Student: The target is a NAC domain-containing protein from rice (Oryza sativa subsp. japonica).

Target sequence: MECGGALQLPPGFRFHPTDDELVMYYLCRKCGGLPLAAPVIAEVDLYKFNPWDLPERAMGGEKEWYFFSPRDRKYPNGQRPNRAAGTGYWKATGADKPVGSPRAVAIKKALVFYAGKPPKGVKTNWIMHEYRLADVDRSAAARKLSKSSHNALRVSIYFF

Starting binder: QEREERERRFREALEPLRAFIRQMQELYRRIYPDSDSDSEHQPNPKNRRKLQLYPVDESLLQPLESGVVIFLTADDGDRFVLAFVDDEEEEQ

In silico complex, binder last:
């Protein structure tokens, strides 16, 4: 139980939600306080771990793993430039992308992990996609009311 | 026939998942004891919910929306969803 997350999938099956599924069926529910007792997606304090320590904390997977992480109160829109984690840091790459149609309900951000301290960190093959809920109305009241407690993460490793 | 082939692939996927589905059902019963009672006579749809496997189909997901638990992808690329379904969710 502890060594593979809460549930173990049988051989031949994997958990691989689409962006829309991850947001609509997992992130929205988590932030809305719907109590799912079978944590398909484990909660992790992303900043306490190097990415190679994360796979053992997720339900299965060979090259990608899923988590919830508490939303950063200081940087609620994900604008934190370098995010120290373990012995390195996550650095944003590329443009943010909306998730949801016809109206975006979340923003997807891609990050790459660097080993060591900025600015001399060494780029690794670990990537993360962070999903945060976003209120498309953009009013101050709607932005405040759409405050979410968590982000969803997909952590992956590339081979070149 | 196409319908026959889909039913065959579904049956083949269901067999290895039976133990996993039972484990999930038992976990939910322990965590939500009201759903573990003799729910055949209870009016609360939540107490009568059964966890069932479905092939992923956009038209089916709307009735299942509140009950979805996990999406599964098989090695051959077929996709399935495990969800709770009760009678009152069909009115949506």
């Amino acid at each position: 139980m502890e060594c593979g997350g809460a549930l173990q999938l049988p051989p031949g099956f994997r958990f691989h939600p689409t962006d829309d599924e991850l947001v609509m069926y997992y992130l929205c529910r988590k932030c809305g306080g719907l109590p799912l007792a079978a944590p398909v997606i484990a909660e992790v304090d992303l900043y306490k771990f190097n990415p190679w320590d994360l796979p053992e904390r997720a339900m299965g997977g060979e090259k990608e793993w899923y988590f919830f992480s508490p939303r950063d109160r200081k940087y609620p829109n994900g604008q934190r430039p370098n995010r120290a984690a373990g012995t390195g840091y996550w650095k944003a790459t590329g443009a943010d992308k909306p998730v949801g149609s016809p109206r975006a309900v979340a923003i997807k951000k891609a990050l790459v992990f660097y080993a060591g301290k900025p600015p001399k960190g060494v780029k690794t093959n670990w990537i993360m996609h962070e999903y945060r809920l976003a209120d498309v109305d953009r009013s101050a009241a709607a932005r405040k009311l759409s405050k979410s407690s968590h982000n969803a993460l997909r952590v992956s490793i590339y081979f070149f | 026939q196409e319908r026959e082939e889909r039913e065959r692939r579904f049956r083949e996927a269901l067999e290895p998942l039976r133990a996993f589905i039972r484990q999930m059902q038992e976990l939910y019963r322990r965590i939500y004891p009201d759903s573990d009672s003799d729910s055949e006579h209870q009016p609360n749809p939540k107490n009568r919910r059964k966890l069932q496997l479905y092939p992923v189909d956009e038209s089916l997901l709307q009735p299942l929306e509140s009950g979805v638990v996990i999406f599964l992808t098989a090695d051959d690329g077929d996709r399935f969803v495990l969800a709770f379904v009760d009678d009152e969710e069909e009115e949506q």

Tutor: Every structure and binding outcome here is predicted, and none is measured.

Student: The first variant swaps Y28V, I31V, I70V and F80V into the binder. Tyr28 and Ile31 graze the target's Leu36–Ala38, Ile70 meets its Phe15 and Val40, and Phe80 its Phe13.

Tutor: Predicted binding weakens sharply. Val28 and Val31 find target Ala38 and Pro39, but Val70 loses Val40 and Val80 leaves Phe13. Smaller side chains probably underfill this hydrophobic surface.

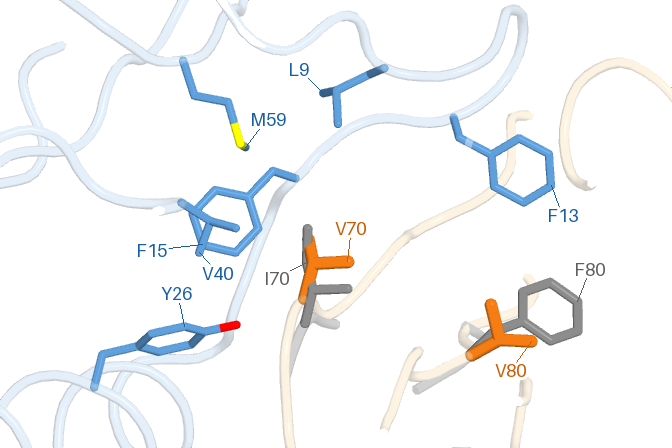
I70V and F80V near target Phe13, Phe15 and Val40, with old side chains gray, new ones orange and target residues blue. Each close-up shows one of several predicted models, with close polar atoms joined by dashes; only those that persist from model to model count as bonds in the text.

Student: What about F20Y, L51F, V68P and I70H? Phe20 lies along target Leu7–Pro10, Leu51 has no lasting contact, Val68 meets Tyr25 and Arg29, and Ile70 meets Phe15 and Val40.

Tutor: This is more likely to bind, by the model, and becomes the working design. Tyr20 keeps the same partners, Phe51 reaches target Ala37, and Pro68 rests against Arg29, Leu36 and Ala37. His70 retains its hydrophobic neighbours, adds Ala38 and hydrogen-bonds to Tyr26. Wider coverage plus that bond may explain the gain, though no swap is isolated.

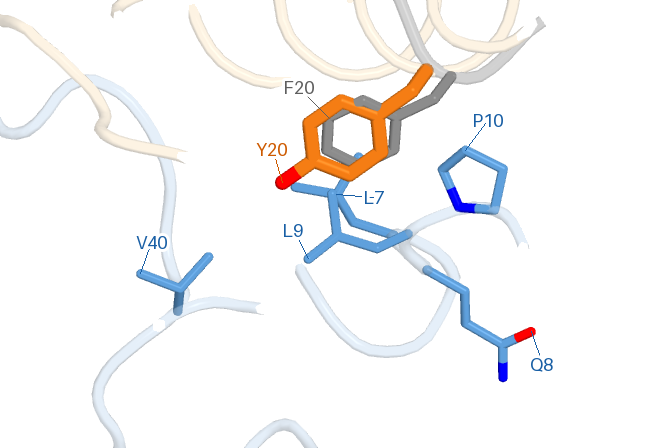
F20Y beside target Leu7, Gln8, Leu9 and Pro10.

Student: And Y20F, L64N, V69T and L72I? Tyr20 covers target Leu7–Pro10, Leu64 is free, Val69 touches Tyr25, and Leu72 touches Leu9.

Tutor: The swaps are predicted to weaken binding. Asn64 and Thr69 gain backbone hydrogen bonds and Ile72 adds target Phe13, but Phe20 loses Pro10, and binder Tyr28 leaves Pro35 and Leu36. The lost packing may outweigh the gains.

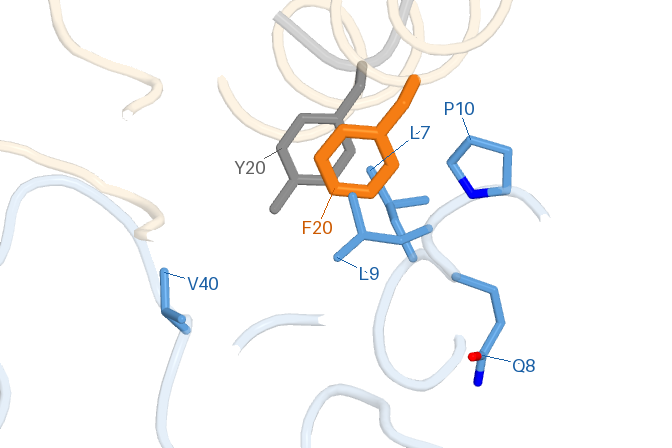
Y20F against target Leu7 through Pro10.

Student: Next come L27F, L64D, V69I and F71V. Leu27 touches target Pro39, Leu64 nothing, and Val69 Tyr25, while Phe71 sits against Glu21, Tyr25 and Tyr26.

Tutor: By the model, binding is far less likely. Val71 keeps the backbone hydrogen bond to target Tyr26 but loses the packing there, perhaps for lack of a ring. Binder Tyr32 also loses its bond to target Leu36.

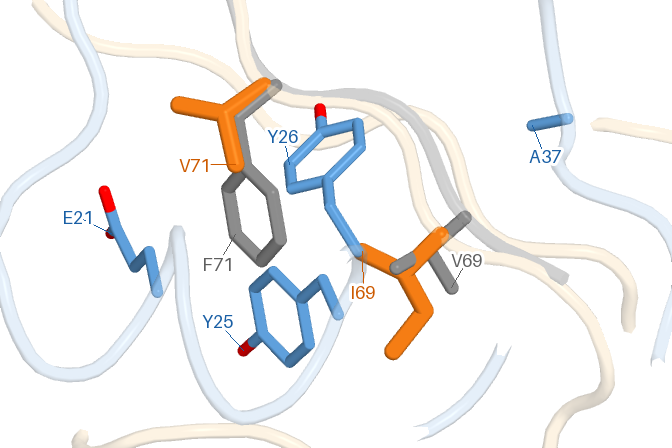
F71V and V69I near target Glu21, Tyr25 and Tyr26.

Student: How do P16A, I31R, E65R and S66D fare? Pro16 touches target Phe13, Glu65 skims Tyr25, and Ile31 and Ser66 have no stable partner.

Tutor: They are predicted to strengthen binding, and all carry forward into the working design. Arg31 hydrogen-bonds to the backbone of target Leu36 and Ala37 and lies against Ala38 and Pro39. Arginine's long stem and hydrogen-donating tip plausibly suit a nonpolar loop with exposed carbonyls. Arg65 also settles against Tyr25, so the credit may be shared.

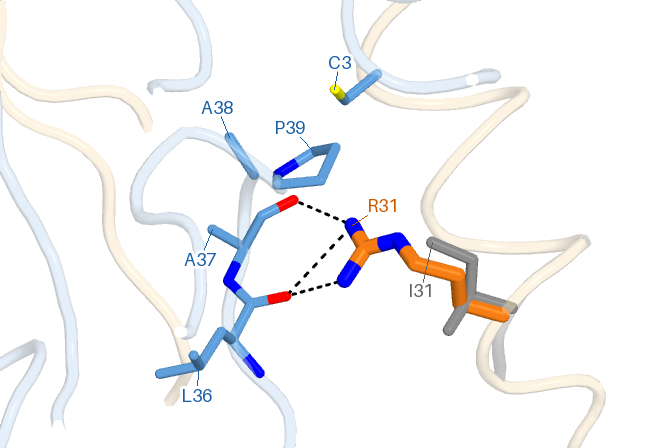
I31R beside target Leu36, Ala37, Ala38 and Pro39.

Student: Then A16L, R65K, T73Q and A74H? Ala16 and Ala74 touch target Phe13, Arg65 touches Tyr25, and Thr73 pairs backbones with Arg14.

Tutor: Predicted binding is about the same, so the working design stays. Gln73 keeps the pairing while turning toward target His16, and His74 adds Gly12. A bond between backbones can survive a new side chain, which may explain the tolerance.

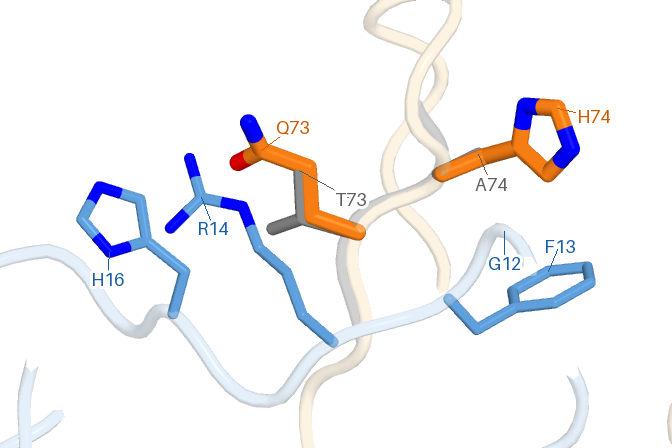
T73Q and A74H along target Gly12, Phe13, Arg14 and His16.

Student: What of E2S, L27E, Y28F and D87P? Glu2 and Asp87 contact no target residue, Leu27 touches target Leu7 and Pro39, and Tyr28 covers Pro35–Ala37.

Tutor: The model finds little difference, and nothing is adopted. Glu27 loses target Leu7, but Phe28 keeps all its partners, suggesting that the ring matters more there than the hydroxyl.

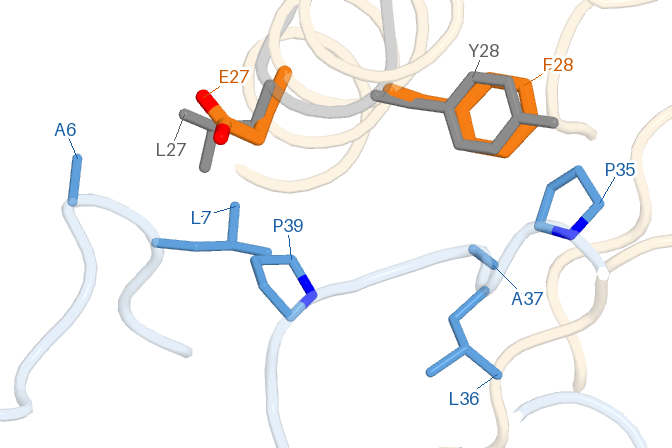
Y28F and L27E near target Leu7, Pro35, Leu36, Ala37 and Pro39.

Student: Consider L17I, Y20R, F71M and D75N. Leu17 touches target Pro10 and Phe13, Tyr20 Leu7–Leu9, and Phe71 Glu21, Tyr25 and Tyr26. Asp75 pairs backbones with Gly12.

Tutor: That variant is far less likely to bind, by the model, which cannot place it reliably. Removing both aromatic rings may be responsible, but there are no trustworthy contacts to check.

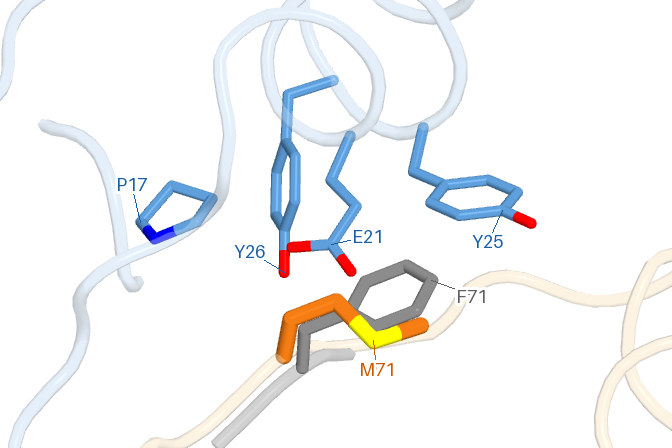
F71M near target Glu21, Tyr25 and Tyr26.

Student: How about Y20F, Y32D, V69F and R79K? Tyr20 lines target Leu7–Leu9, Tyr32 touches Pro35 and hydrogen-bonds to Leu36's backbone, Val69 meets Tyr25, and Arg79 forms a salt bridge with Glu21.

Tutor: Predicted binding drops steeply. Lys79 keeps the salt bridge, and Phe20 and Phe69 keep their partners. Asp32, however, loses contact, and binder Arg31 loses its bond to target Ala37. A short, charged side chain probably cannot hold this loop as tyrosine does.

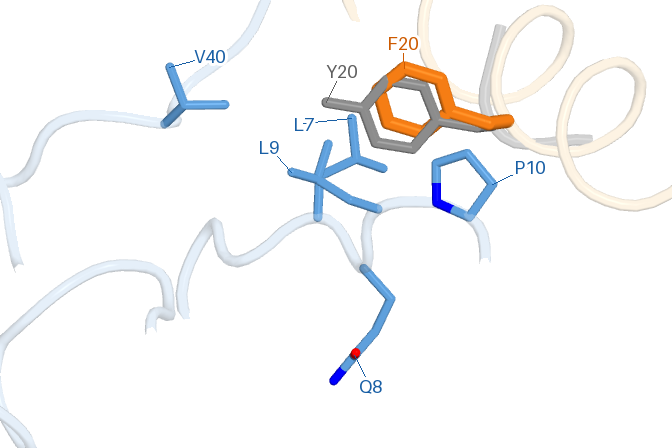
Y20F alongside target Leu7, Gln8, Leu9 and Pro10.

Student: And Y28I, R31F, F51Y and F71Y? Tyr28, Arg31 and Phe51 engage the target's Pro35–Pro39 loop, and Phe71 its Glu21, Tyr25 and Tyr26.

Tutor: Binding becomes less likely, by the model. Tyr51 gains a hydrogen bond to target Ala37, but Ile28 only brushes Leu36, Phe31 disengages, and Tyr71 loses its packing against Tyr26. A looser hold on the loop is a plausible cause.

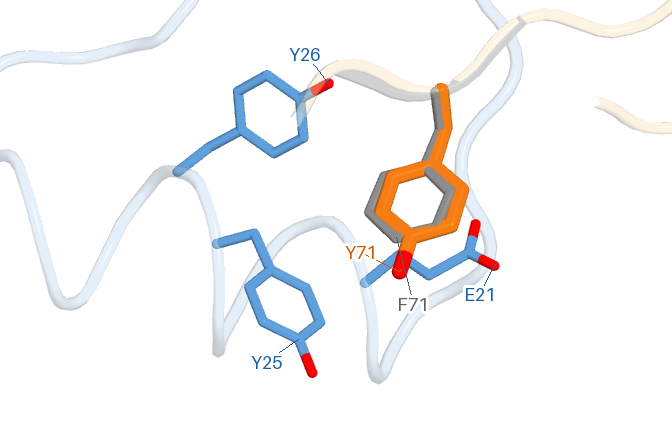
F71Y beside target Glu21, Tyr25 and Tyr26.

Student: What happens with L17V, R31V, H70V and L72E? Leu17 touches target Pro10 and Phe13, Arg31 holds Leu36–Pro39, His70 meets Phe15, Tyr26, Ala38 and Val40, and Leu72 touches Leu9.

Tutor: Predicted binding is much weaker, and no dependable arrangement emerges. Valine cannot supply the side-chain hydrogen bonds of Arg31 or His70, and Glu72 would put a charge beside target Leu9. Any of these could contribute.

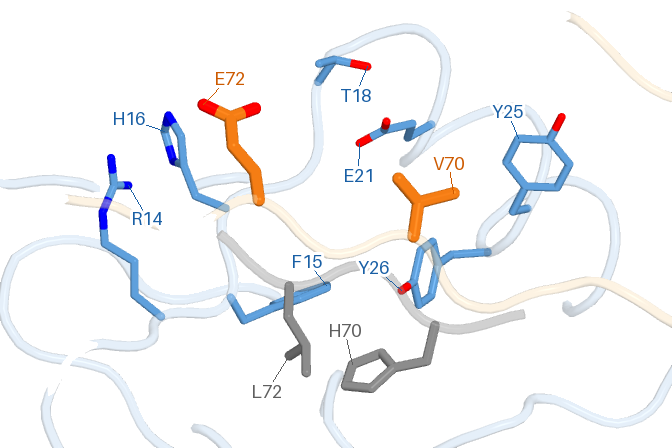
H70V and L72E, laid onto the earlier design's pose, near target Arg14, Phe15 and Tyr26.

Student: Take Y20F, L27V, Y32L and F71L. Tyr20 lines target Leu7–Leu9, Leu27 bridges Leu7 and Pro39, Tyr32 holds Pro35 and Leu36, and Phe71 meets Glu21, Tyr25 and Tyr26.

Tutor: The model makes this much less likely to bind. Val27 only grazes the target, Leu32 loses contact, and Leu71 gives up target Tyr25. Being hydrophobic seems insufficient without the right reach and shape.

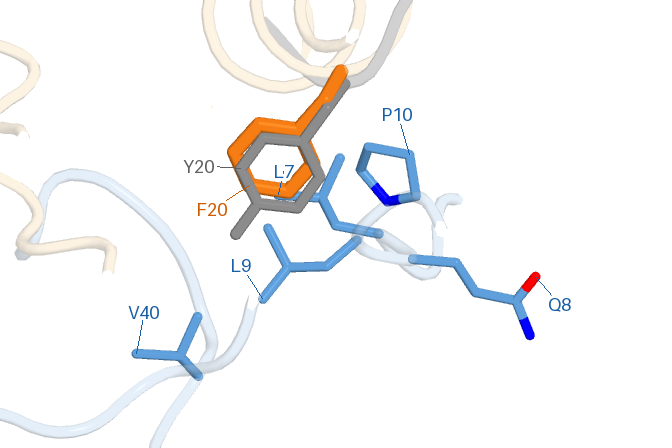
Y20F next to target Leu7 through Pro10.

Student: What about Y20F, S59E, G67N and H70F? Tyr20 lines target Leu7–Leu9, Ser59 is free, and Gly67 skims Arg29. His70 touches Phe15, Ala38 and Val40 and hydrogen-bonds to Tyr26.

Tutor: These are predicted to weaken binding. Phe70 adds target Leu9 but cannot make histidine's hydrogen bond, and binder Ala13 and Ala16 leave target Phe13. Either loss may matter. Phe20 keeps its partners, so contacts don't show what the hydroxyl contributes.

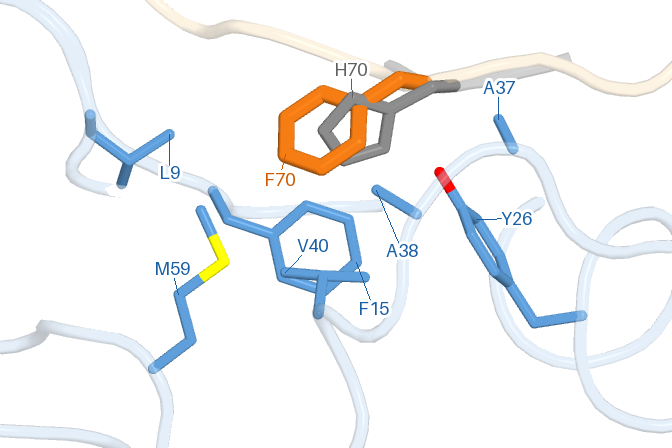
H70F among target Leu9, Phe15, Tyr26, Ala38 and Val40.

Student: And Y20I, R65F, P68Y and T73I? Tyr20 covers target Leu7–Leu9, Arg65 touches Tyr25, Pro68 meets Arg29 and Ala37, and Thr73 pairs with Arg14.

Tutor: Expected binding weakens greatly. Ile73 keeps the pairing, but Ile20 retains only target Leu9, while Phe65 and Tyr68 make glancing contact. Position 20 probably needs a broad ring, and position 68 something compact.

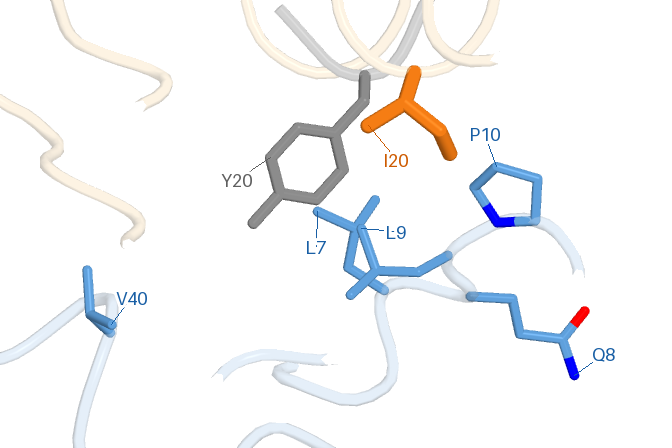
Y20I facing target Leu7, Gln8, Leu9 and Pro10.

Student: How do A16F, M24I, R65M and P68Q do? Ala16 touches target Phe13, Met24 Leu7 and Ala38, Arg65 Tyr25, and Pro68 Arg29 and Ala37.

Tutor: By the model, binding is far less likely. Phe16, Ile24 and Met65 keep their partners, but Gln68 merely brushes the target, and binder Arg31 loses its bonds to target Leu36 and Ala37. Proline's rigidity may help hold this region in place.

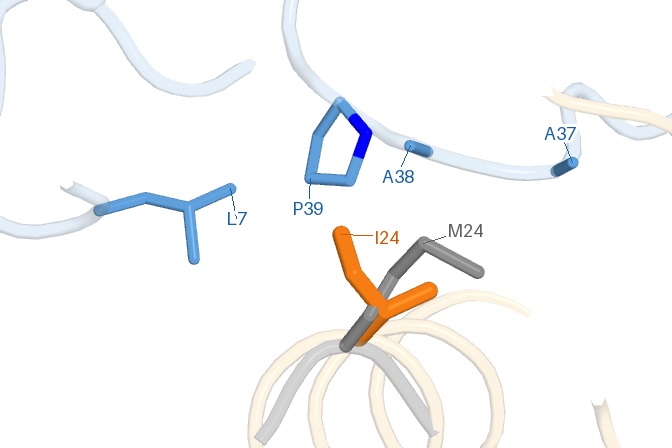
M24I near target Leu7, Ala37, Ala38 and Pro39.

Student: What of F51D, V69F, T73H and R79Y? Phe51 touches target Ala37, Val69 touches Tyr25, Thr73 pairs with Arg14, and Arg79 bridges to Glu21.

Tutor: Predicted binding falls heavily, and the model settles on no reliable complex. Tyr79 lacks the charge for the salt bridge, and Asp51 would face a nonpolar residue, though neither explanation can be checked.

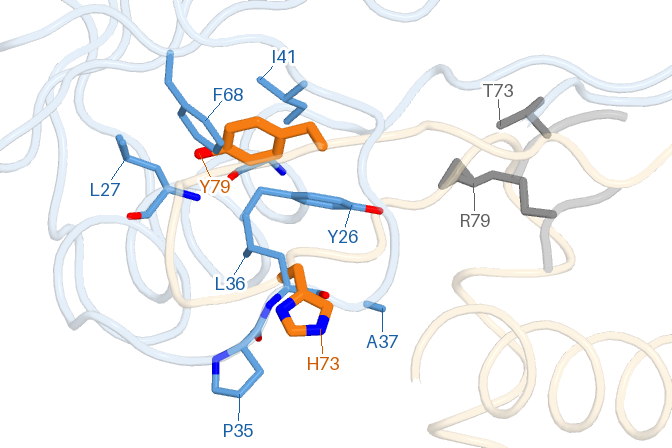
R79Y and T73H, laid onto the earlier design's pose, with target Leu22, Tyr26 and Leu36 among the residues drawn.

Student: Which design is best overall, and what does this target want?

Tutor: The working design, carrying P16A, F20Y, I31R, L51F, E65R, S66D, V68P and I70H, is more likely to bind than the start, by the model, with a confidently predicted interface.

Final binder: QEREERERRFREALEALRAYIRQMQELYRRRYPDSDSDSEHQPNPKNRRKFQLYPVDESLLQPLRDGPVHFLTADDGDRFVLAFVDDEEEEQ

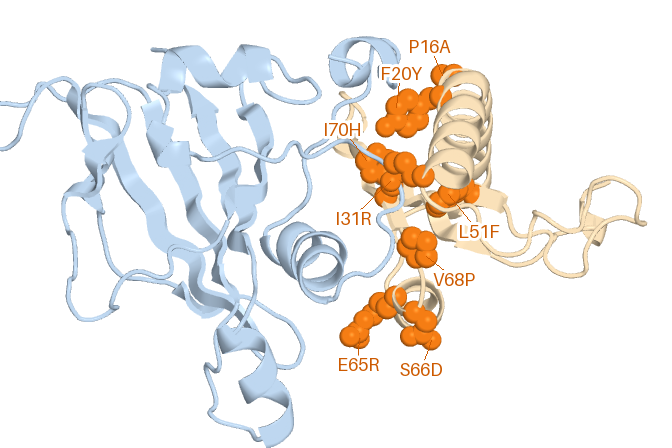
The whole final complex, with the target pale blue, the binder pale orange and side chains that differ from the start as orange spheres.

Tutor: The predictions favor a binder helix covering the target's Leu7–Phe13 stretch with Leu17, Tyr20 and Met24. Against the target's Pro35–Pro39 loop, they favor rings at binder positions 28 and 51, hydrogen bonds from Arg31 and Tyr32, and a compact Pro68.

Along the binder's strands, they favor His70 for both packing and hydrogen bonding, Phe71 against the target's paired tyrosines, hydrophobic residues at 72 and 80, and a positive charge at 79 for target Glu21. Binder positions 73 and 75 pair with the target through their backbones.

Swaps came in groups, so each preference is an inference. The predictions argue against shrinking the aromatic contacts, putting charges on hydrophobic patches, and trading the hydrogen-bonding side chains at 31, 32 and 70 for purely nonpolar ones.